Side-chain replacements in a nanobody against a YiiD C-terminal domain protein

A tyrosine on one of the target's helices marked the site, surrounded by aliphatic side chains, a partly charged helix near the N-terminus and a loop of small residues. The target was a YiiD C-terminal domain-containing protein from Algiphilus, possibly represented here by a single domain.

Target sequence: MLVTPDDATRLLHAQVPLLAHAEVAVSHVDADRVVARAPLSVNGNHHGSAFGGSLSLLGIVTGWLLAYAGQATATPSRNIVVADSHSRYLRPLHADLVAEARWDPDQAAAYRATLAKGERAAVRLRVTVAGDGGTALEQDNRFVTVPA

Starting nanobody (VHH): EVQLVESGGGLVQAGDSLRLSCTASGRPIVALMVAWFRQAPGKEREFVSVIIPFFGRTDYADSVRGRFSISADSAKNTVYLQMNSLKPEDTAVYYCAVSSQFNLAEGRRPGAYAHWGQGTQVTVSS

All structures and outcomes were computational predictions, and none was tested experimentally. Numbering ran sequentially along each chain and followed no antibody scheme. Each round made replacements in the reference, meaning the best nanobody so far, and was judged against it.

Round 1. Predicted binding to the target after F54V/F102Y: sharply reduced. In the reference, CDR2 Phe54 lay against target Val3, Leu11 and Tyr68, while the backbone of CDR3 Phe102 hydrogen-bonded to target Ser77. The variant had no reliable pose. Valine may have underfilled the hydrophobic patch, but the added tyrosine hydroxyl could also have contributed.

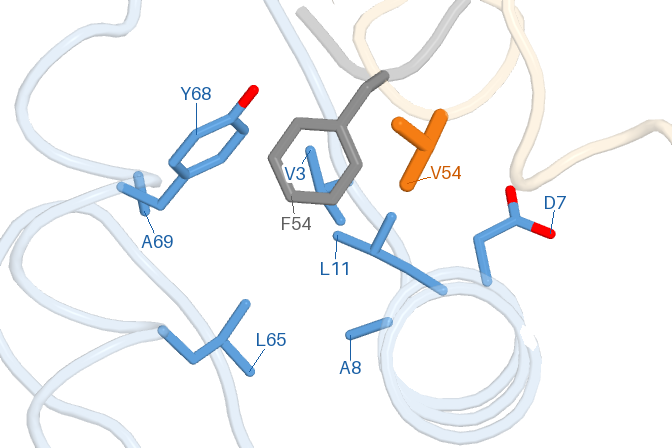
F54V beside target Val3, Leu11 and Tyr68, with the old side chain gray, the new one orange and target residues blue. Only one of the repeated predictions is pictured each time, with dashes for its possible hydrogen bonds; some don't hold up in repeat predictions, and the text doesn't count them.

Round 2. The change was F54M/L104I, and the computed verdict was strongly destabilizing for binding. CDR3 Leu104 had only grazed target Thr75, and the variant could not be placed with confidence. Flexible methionine was plausibly a poor substitute for the flat Phe54 ring, although the replacements were not separated.

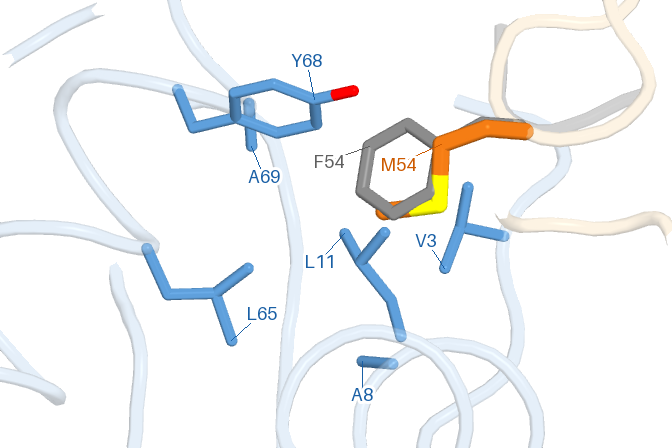
F54M with target Val3, Leu11, Leu65 and Tyr68.

Round 3. Introducing P53F was predicted to raise binding. Pro53 in CDR2 had made no lasting contact, whereas phenylalanine rested against target Asp7. Binder Phe54 also reached target Leu65, and framework Ser74 gained a hydrogen bond to target Arg10. The added surface, or a loop freed from proline, may have seated CDR2 better. This became the reference.

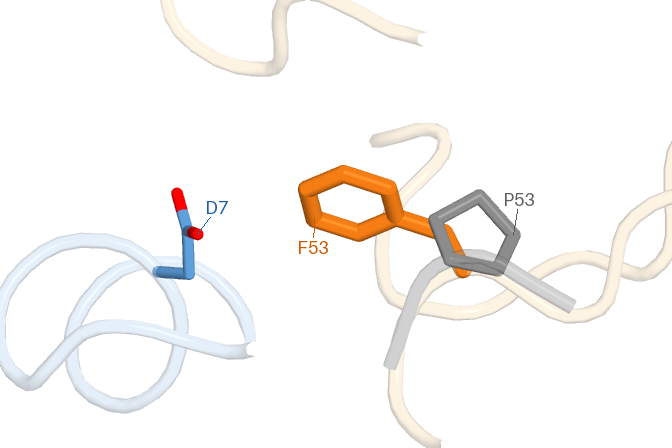
P53F beside target Asp7.

Round 4. Predicted binding after V30R: greatly reduced. Val30 in CDR1 had nestled against target Asp7, Arg10 and Leu11, and with arginine no dependable pose remained. A long cationic side chain probably fitted badly beside Leu11 and Arg10, despite the nearby aspartate.

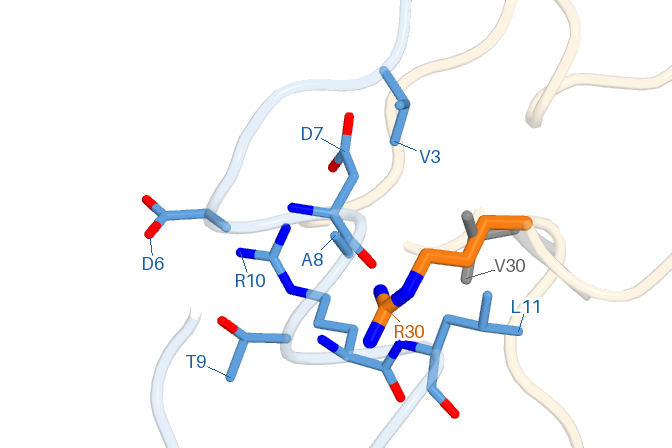
V30R overlaid on the earlier pose, near target Asp7, Arg10 and Leu11.

Round 5. The change was P28S/R57S, and the modelled verdict was stabilizing for binding. In CDR1, Ser28 gave up proline's contact with target Ala14. In CDR2, Arg57 had by then only brushed target Ala72 and Thr73, whereas serine sat against Thr73 and hydrogen-bonded to it. Binder Phe102 also reached Thr73. A short polar residue seemed to suit this loop, though neither replacement could be credited alone. Both were carried forward.

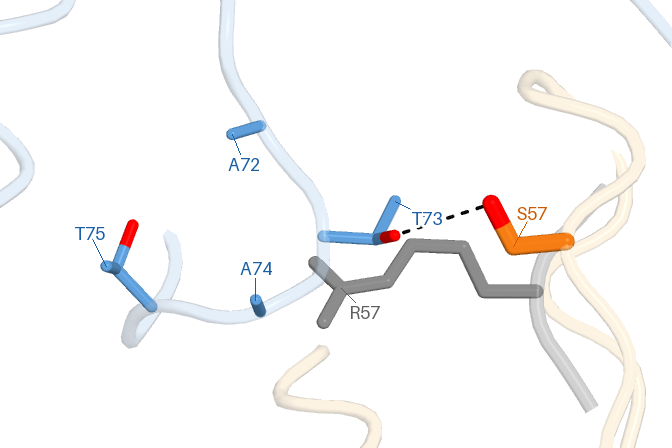
R57S with target Ala72, Thr73, Ala74 and Thr75.

Round 6. Introducing G56I was expected to strengthen binding. Gly56 in CDR2 had formed a backbone hydrogen bond with target Met1, and isoleucine exchanged it for packing against Met1, Leu2 and Val3. Binder Phe54 and Phe55 also gained contact with Leu2, and binder Ser74 with target Asp7. Covering the greasy N-terminus likely explained the gain. The reference now included Ile56.

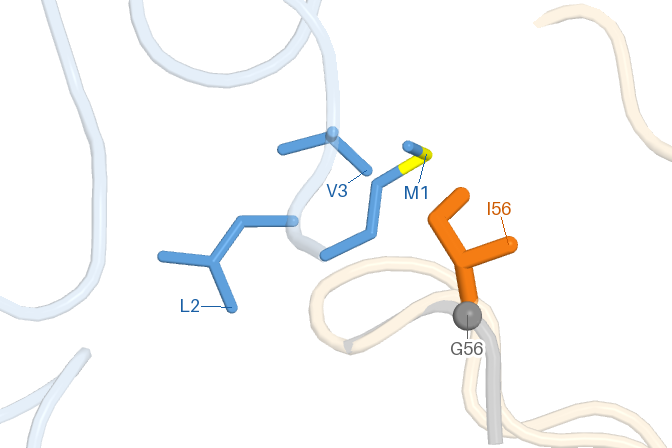
G56I beside target Met1, Leu2 and Val3.

Round 7. Predicted binding after S28E: essentially unchanged. Ser28 had skimmed target Leu11 and Ala14, and glutamate leaned on Ala14. Binder Val30 picked up target Arg10 and binder Phe54 picked up target Ala8, but binder Phe53 and Ser74 stopped packing against target Asp7. Gains and losses apparently cancelled, and Ser28 stayed.

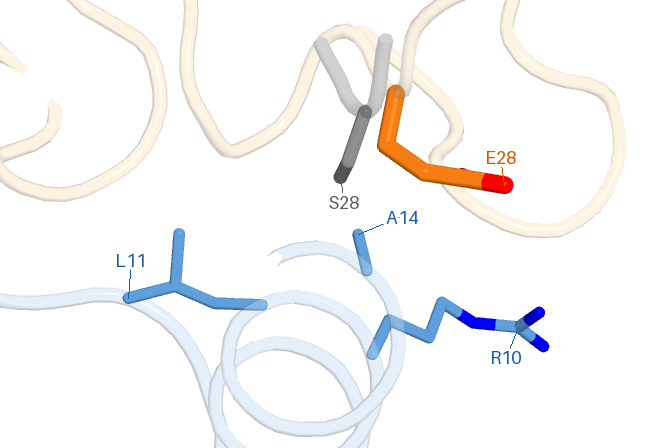
S28E near target Arg10, Leu11 and Ala14.

Round 8. The change was A105G, and the computed verdict was severely destabilizing for binding. CDR3 Ala105 had made only glancing contact with target Ala74, yet the variant lacked a credible pose. The contacts did not explain this; glycine may have loosened the loop.

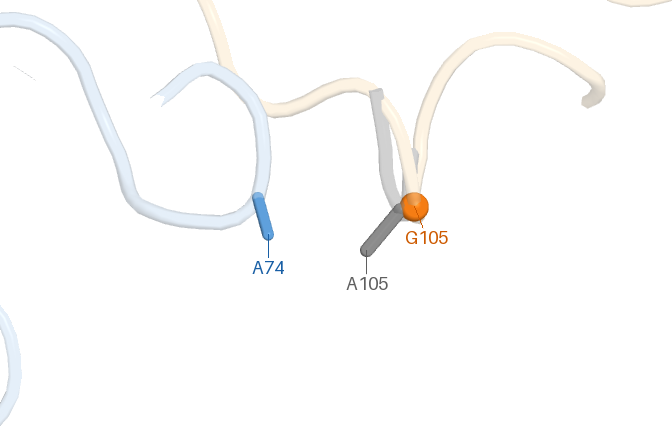
A105G overlaid on the earlier pose, near target Ala74.

Round 9. Introducing S28M was predicted to lower binding greatly. Serine's light touch on target Leu11 and Ala14 gave way to a complex that could not be reliably modelled. Size alone seemed an unlikely cause, since glutamate had been tolerated, and the contacts offered no explanation.

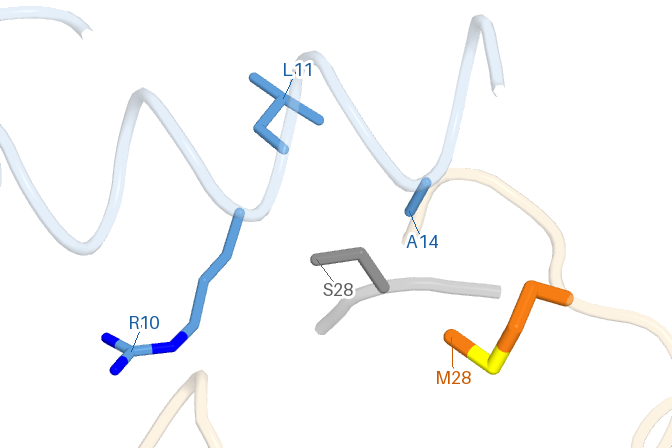
S28M overlaid on the earlier pose, near target Arg10, Leu11 and Ala14.

Round 10. Predicted binding after V30Y/F55V: sharply reduced. Binder Val30 had met target Asp7 and Leu11, while CDR2 Phe55 spanned target Leu2, Tyr68, Ala69, Gln71 and Thr73. No trustworthy pose survived. Tyrosine may have crowded the helix, valine may have left a gap, or both.

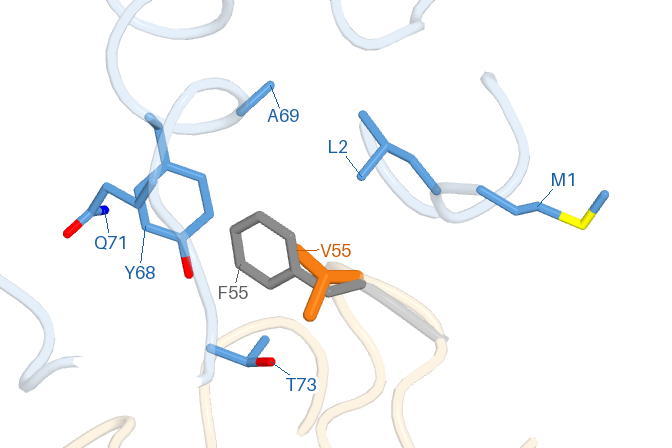
F55V overlaid on the earlier pose, with target Leu2, Tyr68, Ala69, Gln71 and Thr73.

Round 11. The change was F102P, and the modelled verdict was destabilizing for binding. Proline kept packing and main-chain pairing with target Ser77, but lost Phe102's additional hydrogen bond to it and the contacts with target Gln71 and Thr73. Binder Ala31 newly met target Leu11, without compensating. Proline's smaller ring and missing amide hydrogen could both have mattered.

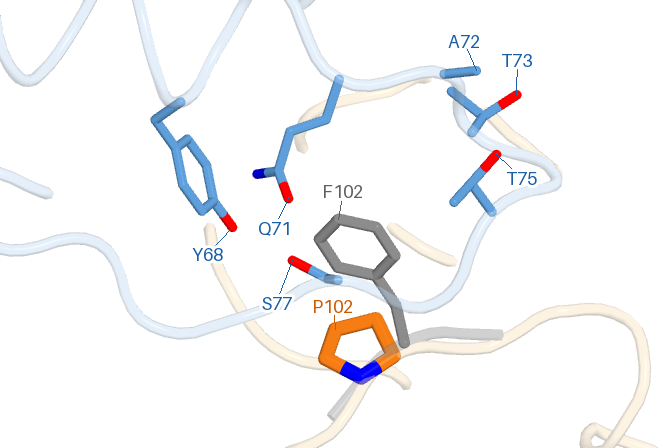
F102P with target Gln71, Thr73 and Ser77.

Round 12. Introducing F54L/F55L was expected to weaken binding drastically. Together, the binder's rings had covered target Leu2, Val3, Leu11, Leu65, Tyr68, Ala69, Gln71 and Thr73, and Phe54 had paired its backbone with Val3. The leucine variant found no convincing pose, suggesting that hydrophobicity alone was insufficient at one or both positions.

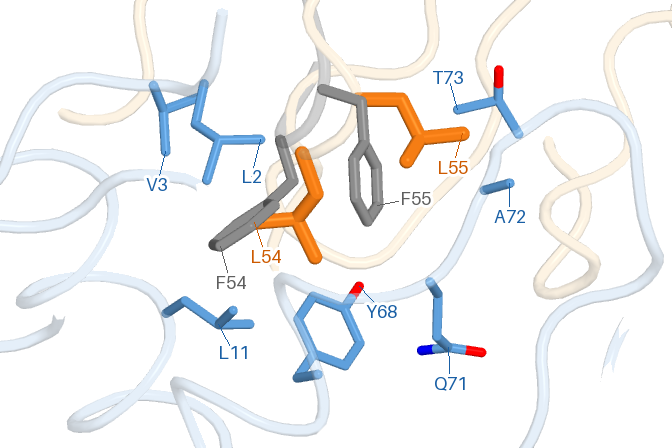
F54L/F55L overlaid on the earlier pose, with target Leu2, Val3, Leu11 and Tyr68.

Round 13. Predicted binding after A31W/F54S: greatly reduced. CDR1 Ala31 had sat at the fringe of target Leu11, Gln15 and Tyr68, and the variant's placement was unreliable. Serine probably left the hydrophobic patch under binder Phe54 unfilled, while tryptophan may have been too bulky; their effects could not be distinguished.

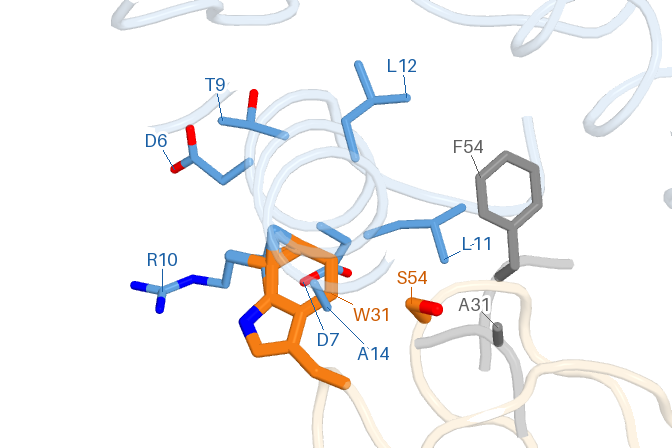
A31W/F54S with target Asp7, Arg10, Leu11 and Ala14.

Round 14. The change was V30I, and the computed verdict was about neutral for binding. Isoleucine kept valine's contacts with target Asp7 and Leu11 and added Arg10, while binder Ser74 lost its packing on Asp7. The site appeared to accept a slightly larger branched side chain without rewarding it. Val30 was retained.

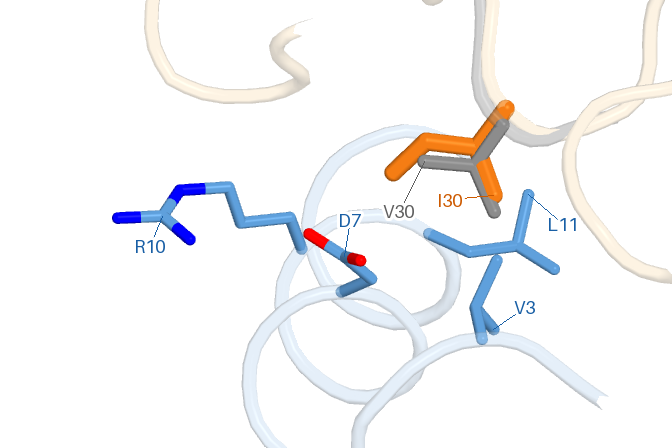
V30I beside target Asp7, Arg10 and Leu11.

Round 15. Introducing F53P/F102L was predicted to lower binding substantially. Restoring proline removed Phe53's contacts with target Val3 and Asp7. Leu102 still touched target Ser77, but lost the hydrogen bonds to it and the reach to Gln71 and Thr73. Binder Val30, Ile52 and Phe55 also parted from target Asp7, Thr73 and Ala69, respectively. Both replacements plausibly contributed.

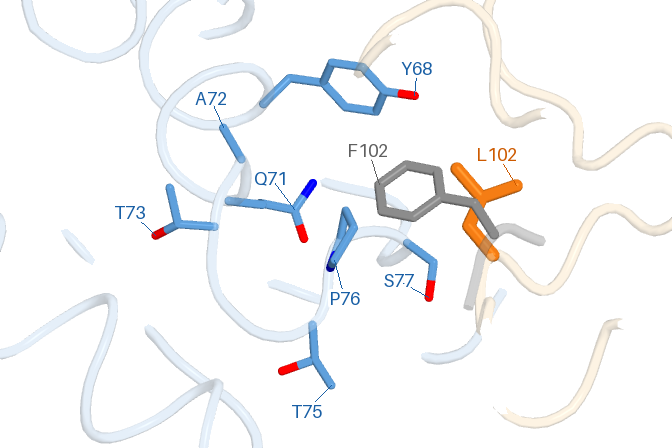
F102L with target Gln71, Thr73 and Ser77.

Round 16. Predicted binding after I56F/S57Q: reduced. Phe56 covered target Met1, Leu2 and Val3, as isoleucine had. Gln57 stayed against target Thr73 but lacked serine's hydrogen bond. That loss was a possible cause, though a poorer fit of the ring could not be excluded.

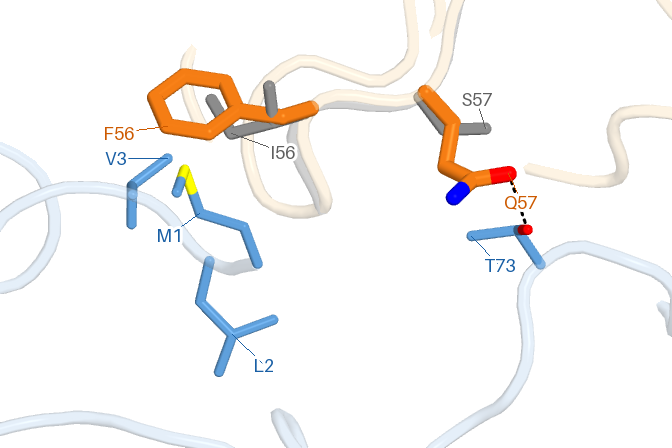
I56F/S57Q with target Met1, Leu2, Val3 and Thr73.

Round 17. The change was S28D/F102V, and the modelled verdict was strongly destabilizing for binding. Asp28, replacing a marginal serine, formed a salt bridge with target Arg10. Val102 kept only packing against target Ser77. Binder Ile52 and Phe55 left target Thr73, and binder Ser57 lost its hydrogen bond there. New contacts from binder Phe54, Phe55 and Ser74 to target Ala8, Ala72 and Arg10, respectively, accompanied this shift. Losses around the Thr73 loop seemingly outweighed the gains.

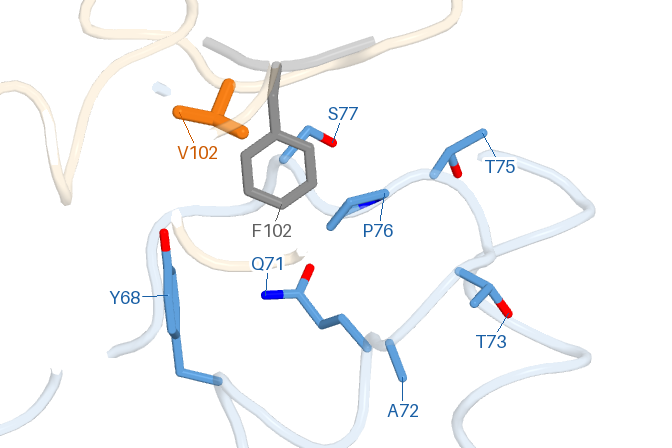
F102V with target Gln71, Thr73 and Ser77.

Round 18. Introducing F54L was predicted to weaken binding severely. Binder Phe54 had filled the space among target Leu2, Val3, Leu11, Leu65, Tyr68 and Ala69, and leucine left no dependable pose. Tested alone, this replacement implied a need for the ring's size or flatness, consistent with the variants carrying valine, methionine or serine there.

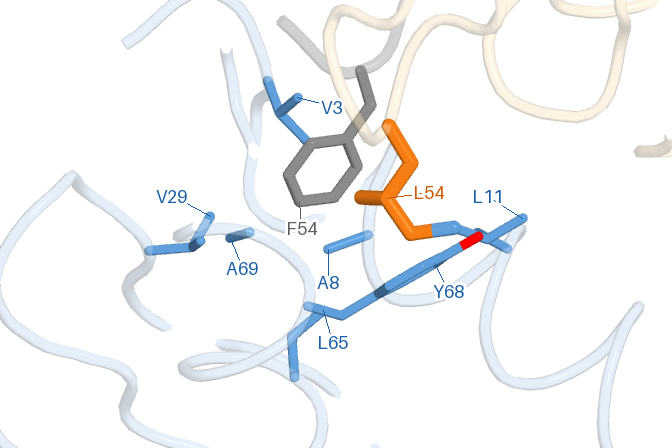
F54L with target Val3, Leu11, Leu65, Tyr68 and Ala69.

The best design was the reference from round 6, carrying P28S/P53F/G56I/R57S. Its predicted binding was far better than that of the starting nanobody, and its interface was modelled with confidence.

Final nanobody: EVQLVESGGGLVQAGDSLRLSCTASGRSIVALMVAWFRQAPGKEREFVSVIIFFFISTDYADSVRGRFSISADSAKNTVYLQMNSLKPEDTAVYYCAVSSQFNLAEGRRPGAYAHWGQGTQVTVSS

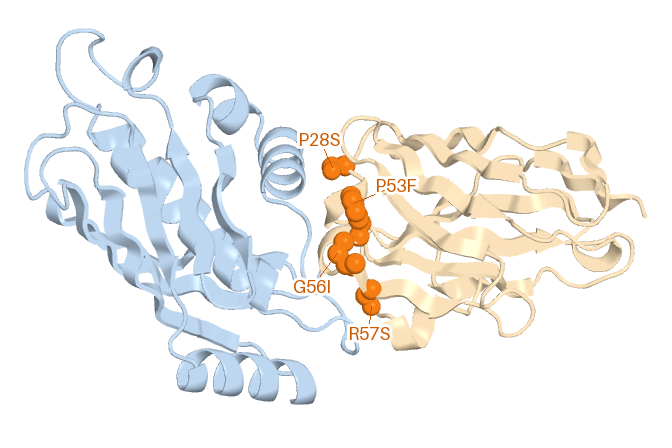
The final complex, with the target pale blue, the nanobody pale orange and side chains changed from the start as orange spheres.

For this target, the predictions favored a hydrophobic CDR2. Phe54 filled the patch around target Leu11, Leu65 and Tyr68, Phe53 met target Val3 and Asp7, and Ile56 covered the N-terminus. Phe55 lay alongside, though it was never varied alone. Along the target's Gln71 to Ser77 loop, the favored arrangement combined a short hydrogen-bonding Ser57 with Phe102, whose ring reached Thr73 while its backbone bound Ser77. Binder position 30 suited valine or isoleucine, position 28 accepted serine or glutamate, and framework Ser74 supplied hydrogen bonds to target Asp7 and Arg10.

The predictions argued against smaller or non-aromatic side chains at binder positions 54 and 102, most directly leucine at 54 and proline at 102. They also disfavored arginine at 30, methionine at 28 and glycine at 105, even though the last two positions made little contact with the target.